Side-chain changes in a minibinder designed against Brachyspira SpoIIAA

The starting design is an 87-residue minibinder that lays its first two helices, and the loop between them, against a largely helical face of SpoIIAA, an anti-anti-sigma regulatory factor from Brachyspira. All structures and binding outcomes described here are computed rather than measured.

Target sequence: MVRTIIEDKTAIINIEKNIISENVDILEEKLNYVKNAGVLNLIFDFHNIEYMCSSALGLIASALRLSGENGGVVYFCSLSKQLKSLFEATKFLTIVNTADNIDEALKNIK

Starting binder sequence: MSKEKRKKLREVAEQFLSSMPKAVKMIKEGRLDPRALFDVASVVVELNGVSLEDVMEVVEEEEFSEEFEESKKNLLELYKEYLELLQ

On binder helix 1, F16 rests against target K91, K22 forms a salt bridge with target E88, and M26 covers target S85, L86 and A89. In the binder's loop, L32 meets target L86 and T90, while D33 makes a backbone hydrogen bond to target S54. Binder helix 2 presents A36, L37, V40, V43, V44 and L47 to a surface that includes target L57, A61, T90, F92 and I95, and its E46 pairs with target R65. Each design below is compared with the reference, the best design up to that point, which is initially the starting sequence.

M26D is a large predicted loss for binding. The methionine on helix 1 lies across target S85, L86 and A89, whereas the aspartate variant cannot be placed on the target with confidence. A likely cause is the cost of stripping water from a short, charged side chain at a mostly nonpolar patch.

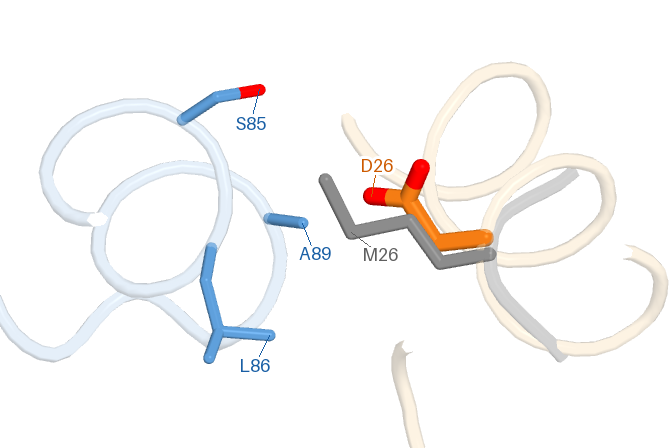
Binder change M26D, laid onto the earlier design's pose, with the old side chain in gray, the new one in orange and target S85, L86 and A89 in blue. Dashes in these pictures mark polar contacts in a single prediction; the text counts only contacts that most of the models share.

Introduced into the reference, V40L greatly loosens predicted binding. The helix 2 valine sits against target L57, T90 and F92, and leucine keeps these neighbors while adding target A61. However, binder M26 loses target A89 and binder L37 loses target T90, which suggests that the larger side chain disturbs the fit around an already filled site.

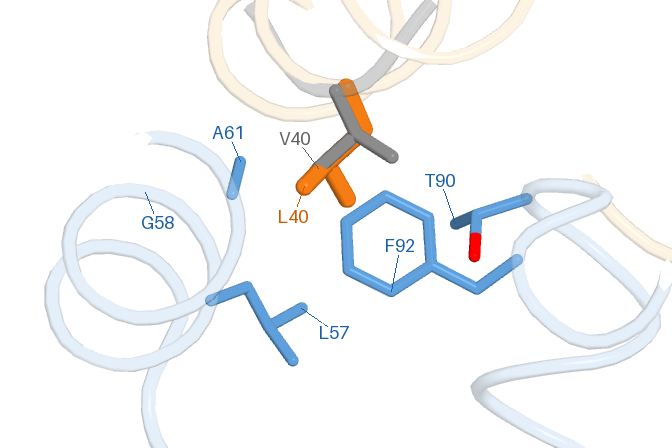
Binder change V40L among target L57, G58, A61, T90 and F92.

Following L37V, the modelled complex is about equally stable. Leucine on helix 2 leans on target T90, which the shorter valine only grazes. Contacts appear between binder S19 and target A89 and between binder E46 and target R65, and may offset the difference. The reference keeps L37.

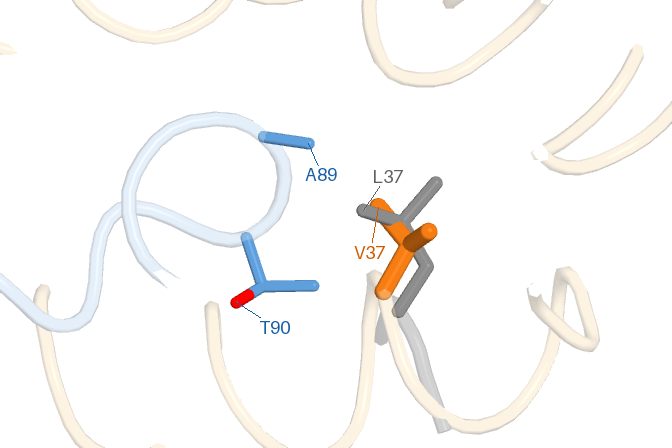
Binder change L37V beside target A89 and T90.

For V43R, the predicted consequence for complex formation is a large loss. The helix 2 valine fits against target A61 and R65, and with arginine no reliable binding arrangement emerges. A charged group is probably hard to accommodate in this close-packed spot, and repulsion from target R65 may add to the cost.

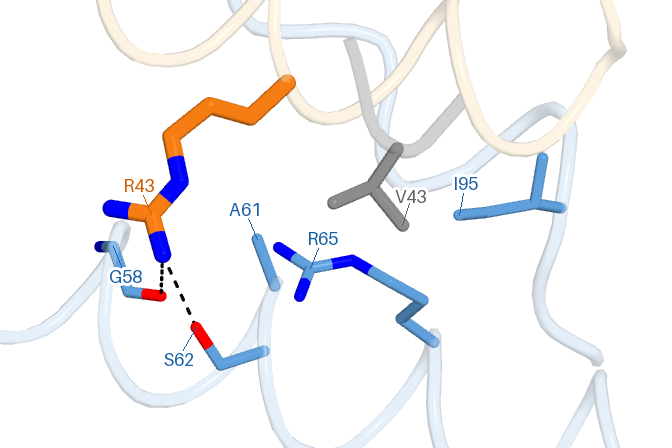
Binder change V43R with target G58, A61, S62, R65 and I95.

R31T appears to leave predicted affinity lower. The loop arginine only brushes target S54, Q82 and L86, and threonine retains just a faint contact with L86. Such marginal contacts do not readily explain the loss.

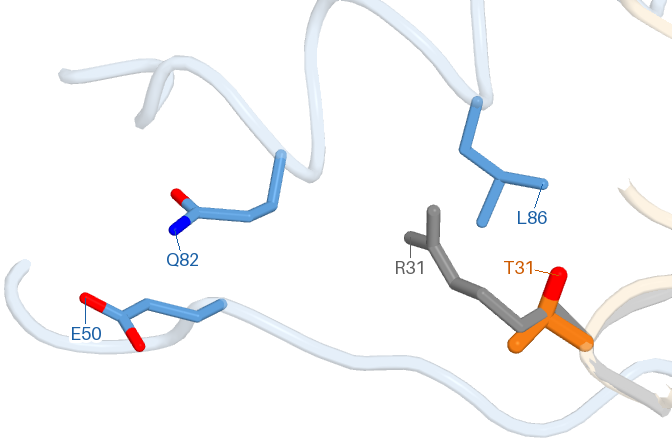
Binder change R31T near target E50, Q82 and L86.

A41Q is a predicted gain for binding. Alanine at this helix 2 position has no consistent contact with the target, and glutamine only just reaches target T90. Elsewhere, binder S19 gains packing and a hydrogen bond to the backbone of target A89, and binder Q15 meets target K91, although binder V40 and V44 lose target L57 and K91, respectively. The benefit may therefore be indirect, through better seating of helix 1. A41Q is carried forward into the reference.

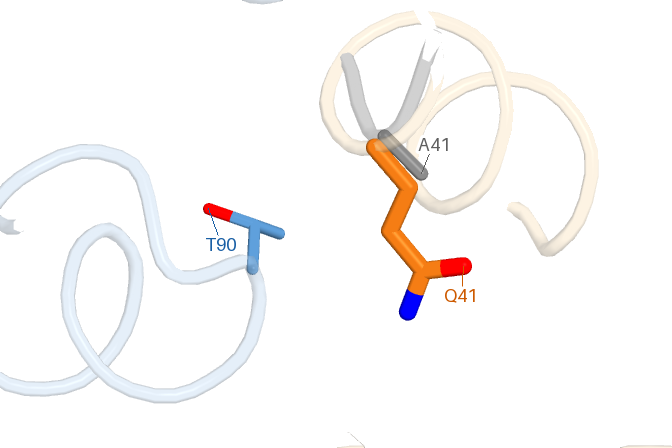
Binder change A41Q beside target T90.

Built into this reference, A36G tightens predicted binding. The helix 2 alanine presses on target S54 and L57, both of which glycine scarcely contacts. Binder D33 now hydrogen bonds to target S54 through its side chain instead of its backbone, binder R31 bonds to the backbone of target E50, and binder Q15 trades packing on target K91 for a backbone hydrogen bond. Removing the methyl group plausibly lets the neighboring loop settle more comfortably. The reference becomes A41Q+A36G.

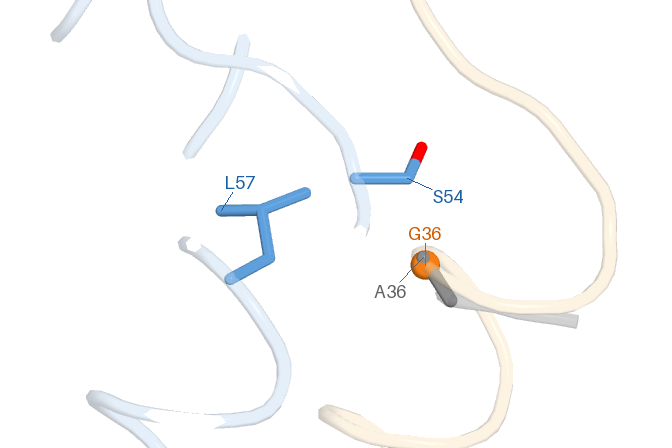
Binder change A36G opposite target S54 and L57.

After S19K, the complex is predicted to be far less stable. The helix 1 serine touches target A89 and K91 and hydrogen bonds to the A89 backbone. Lysine keeps only the K91 contact, and binder Q15 loses its hydrogen bond to that residue. New bonds elsewhere do not compensate, suggesting that a long side chain cannot replace a small hydroxyl so close to the target backbone.

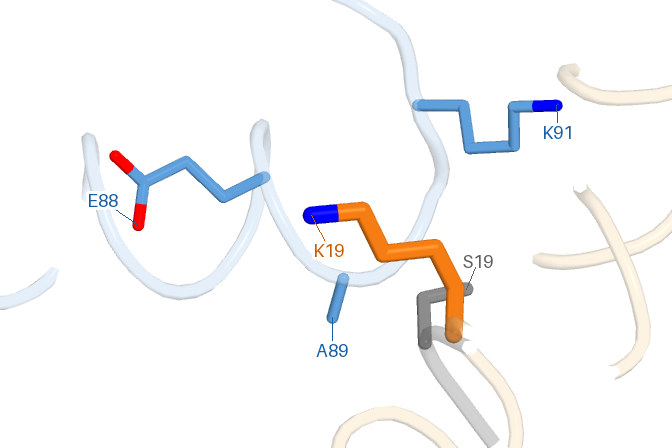
Binder change S19K with target E88, A89 and K91.

D39A makes little predicted difference to complex formation. Aspartate on helix 2 lies against target G58, while alanine only skims target G58 and A61. The carboxylate has no charged partner among these contacts and seems to contribute little. The change is not retained.

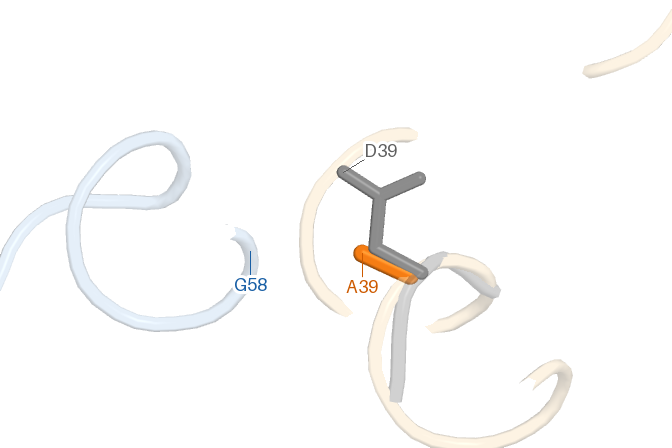
Binder change D39A next to target G58.

F16W appears to leave computed affinity much lower. Phenylalanine on helix 1 rests on target K91, but tryptophan hardly engages it. Binder Q15 also loses its hydrogen bond to target K91, and binder S19 loses both its bond and its packing with target A89. The bulkier ring probably unseats this stretch of the helix.

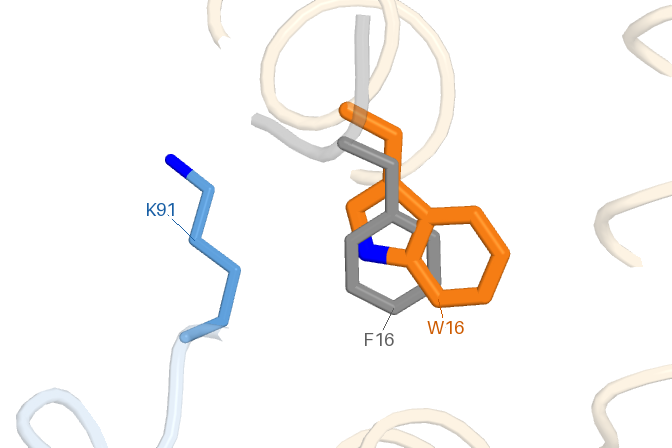
Binder change F16W beside target K91.

L47Y is a gain for predicted binding. The helix 2 leucine contacts target G68 and I95. Tyrosine preserves both contacts, extends to target L64 and hydrogen bonds to the backbone of target L64 and G68. Its ring likely does the nonpolar work of leucine while its hydroxyl reaches backbone groups near the end of a target helix. Binder M26 also regains target A89. The reference becomes A41Q+A36G+L47Y.

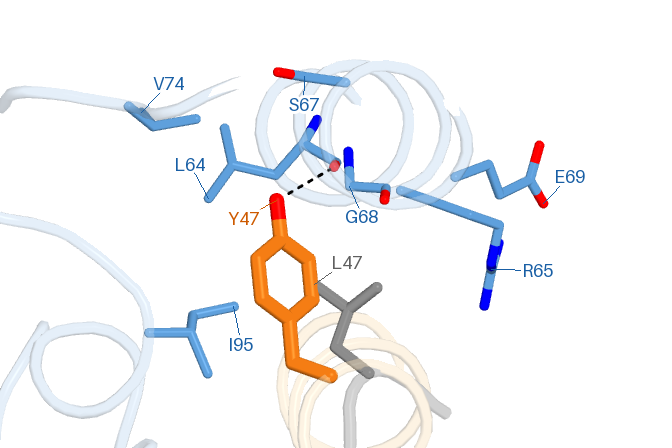
Binder change L47Y among target L64, R65, S67, G68, E69, V74 and I95.

Placed in this reference, M26H roughly preserves predicted binding. Histidine keeps the methionine's contacts with target S85 and L86, gives up target A89, and adds hydrogen bonds to S85 and the L86 backbone. Set against M26D, this suggests that the site tolerates polarity in a larger, mostly uncharged side chain. The reference keeps methionine.

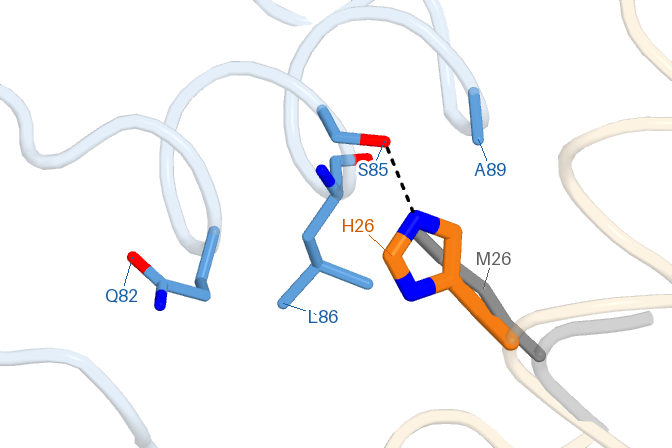
Binder change M26H with target Q82, S85, L86 and A89.

Following F16D, the modelled complex is less stable. Aspartate replaces the ring's packing on target K91 with a salt bridge, but binder S19 again loses its hold on target A89, and binder E46 no longer packs against target R65. Since tryptophan and aspartate both disrupt the S19 contacts, phenylalanine may matter chiefly for positioning helix 1, which a new charge pair does not make up for.

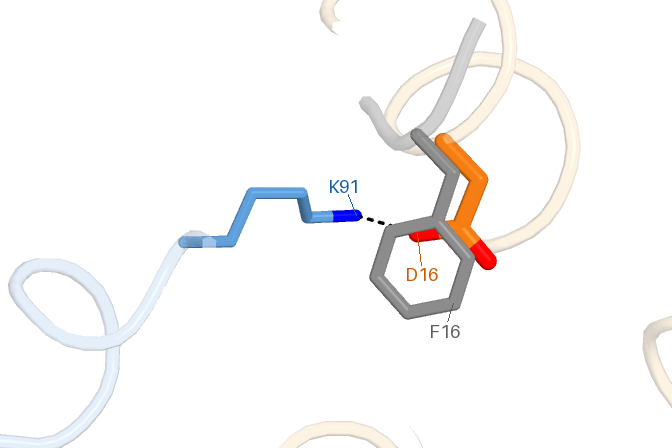
Binder change F16D beside target K91.

With S19W, the expected effect on complex formation is a large loss. Tryptophan touches target K91 but lacks the serine's packing and hydrogen bond at target A89. Binder Q15 and F16 both lose their packing on target K91, and binder L37 parts from target T90. Lysine and tryptophan differ in charge yet fare similarly, pointing to excess size and the missing hydrogen bond as the shared problem.

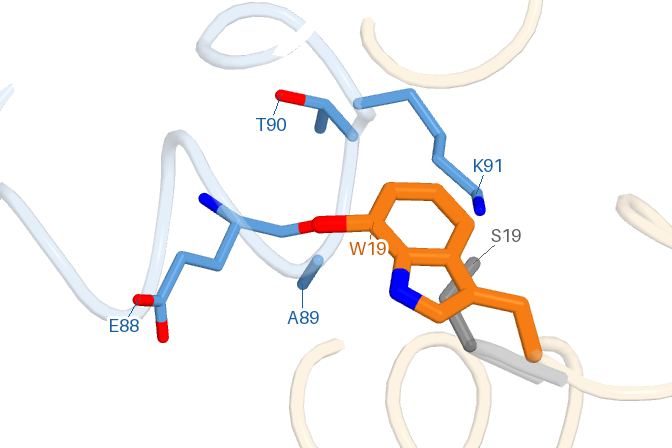
Binder change S19W with target E88, A89, T90 and K91.

M26Q seems to leave predicted affinity about where it was. Of the methionine's contacts with target S85, L86 and A89, glutamine retains only L86, and binder R31 loses its bond to the backbone of target Q82. Full coverage of this patch thus appears dispensable, which makes charge or short reach a likelier explanation for M26D than polarity alone. Methionine stays in the reference.

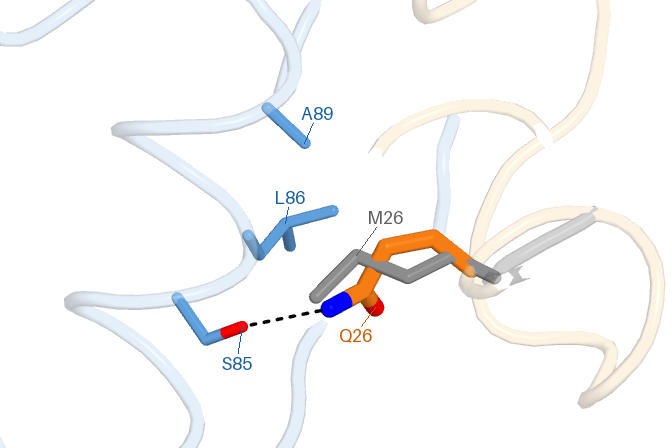
Binder change M26Q against target S85, L86 and A89.

S42D is predicted to be neutral for binding. The helix 2 serine hydrogen bonds to target R65, and aspartate turns this into a salt bridge. That arginine already pairs with binder E46, so another acidic partner may add little. The change is not carried forward.

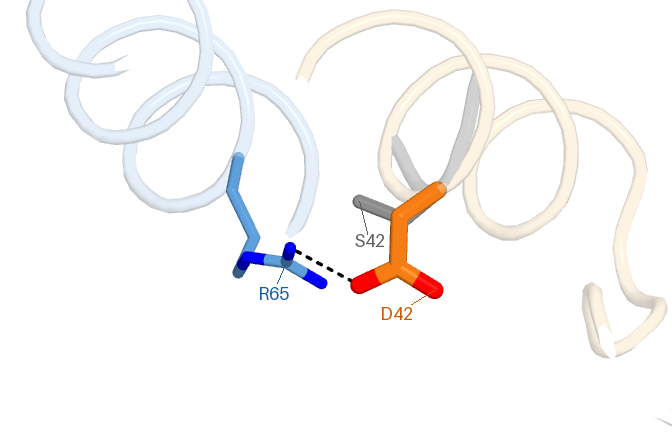
Binder change S42D next to target R65.

Introduced into the reference, V43D sharply loosens predicted binding. Valine here nestles against target A61, L64 and R65, whereas the aspartate variant has no dependable position on the target. Although aspartate could in principle pair with target R65, both charges fare badly at this position, implying a need for compact nonpolar packing.

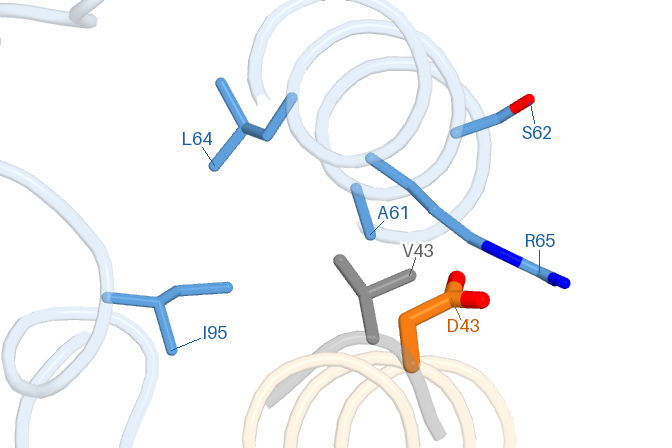
Binder change V43D with target A61, S62, L64, R65 and I95.

After A23V, the computed complex is about as stable as the reference. Valine on helix 1 makes full contact with target A89, which alanine only grazes. In exchange, binder K22 loses its salt bridge to target E88 and its contact with target A89, and binder S19 loses target K91. These effects appear to cancel, and alanine is retained.

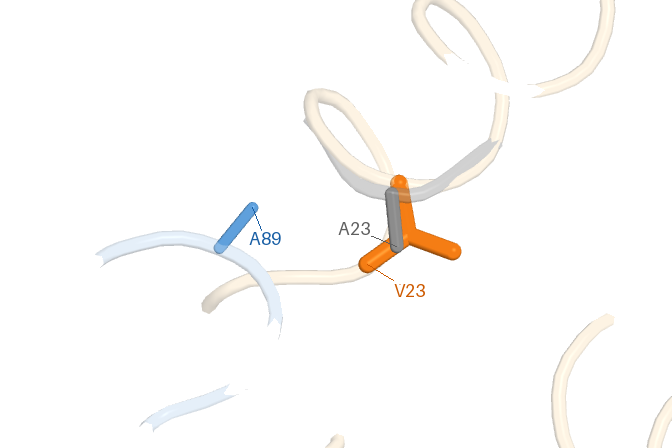
Binder change A23V beside target A89.

The best design overall is A36G+A41Q+L47Y. It is predicted to bind far better than the starting design, and its interface is modelled with confidence.

Final binder sequence: MSKEKRKKLREVAEQFLSSMPKAVKMIKEGRLDPRGLFDVQSVVVEYNGVSLEDVMEVVEEEEFSEEFEESKKNLLELYKEYLELLQ

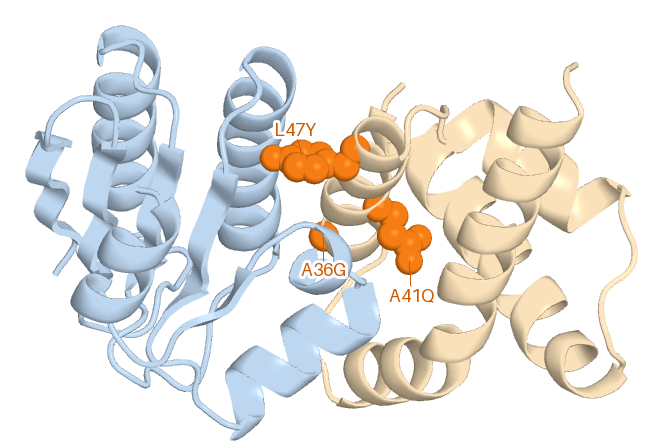
The whole final complex, with the target in pale blue, the binder in pale orange and the changes A36G, A41Q and L47Y as orange spheres.

Against SpoIIAA, the predictions favor a compact nonpolar core on binder helix 2, with V40 against target L57, T90 and F92 and V43 against target A61, L64 and R65. Around this core they prefer glycine at binder position 36, glutamine at 41 and a tyrosine at 47 that both packs and hydrogen bonds to the target backbone. On binder helix 1, they favor phenylalanine at 16 against target K91 and a small hydrogen-bonding serine at 19 against target A89. In the binder's loop, arginine is preferred to threonine at 31.

Binder position 26 accepts methionine, histidine or glutamine, and the changes examined at 23, 37, 39 and 42 make little predicted difference. The predictions argue against extra bulk at binder positions 16, 19 and 40, either charge at 43, and aspartate at 16 or 26, and they give little reason to add a contact or salt bridge at the expense of neighboring interactions.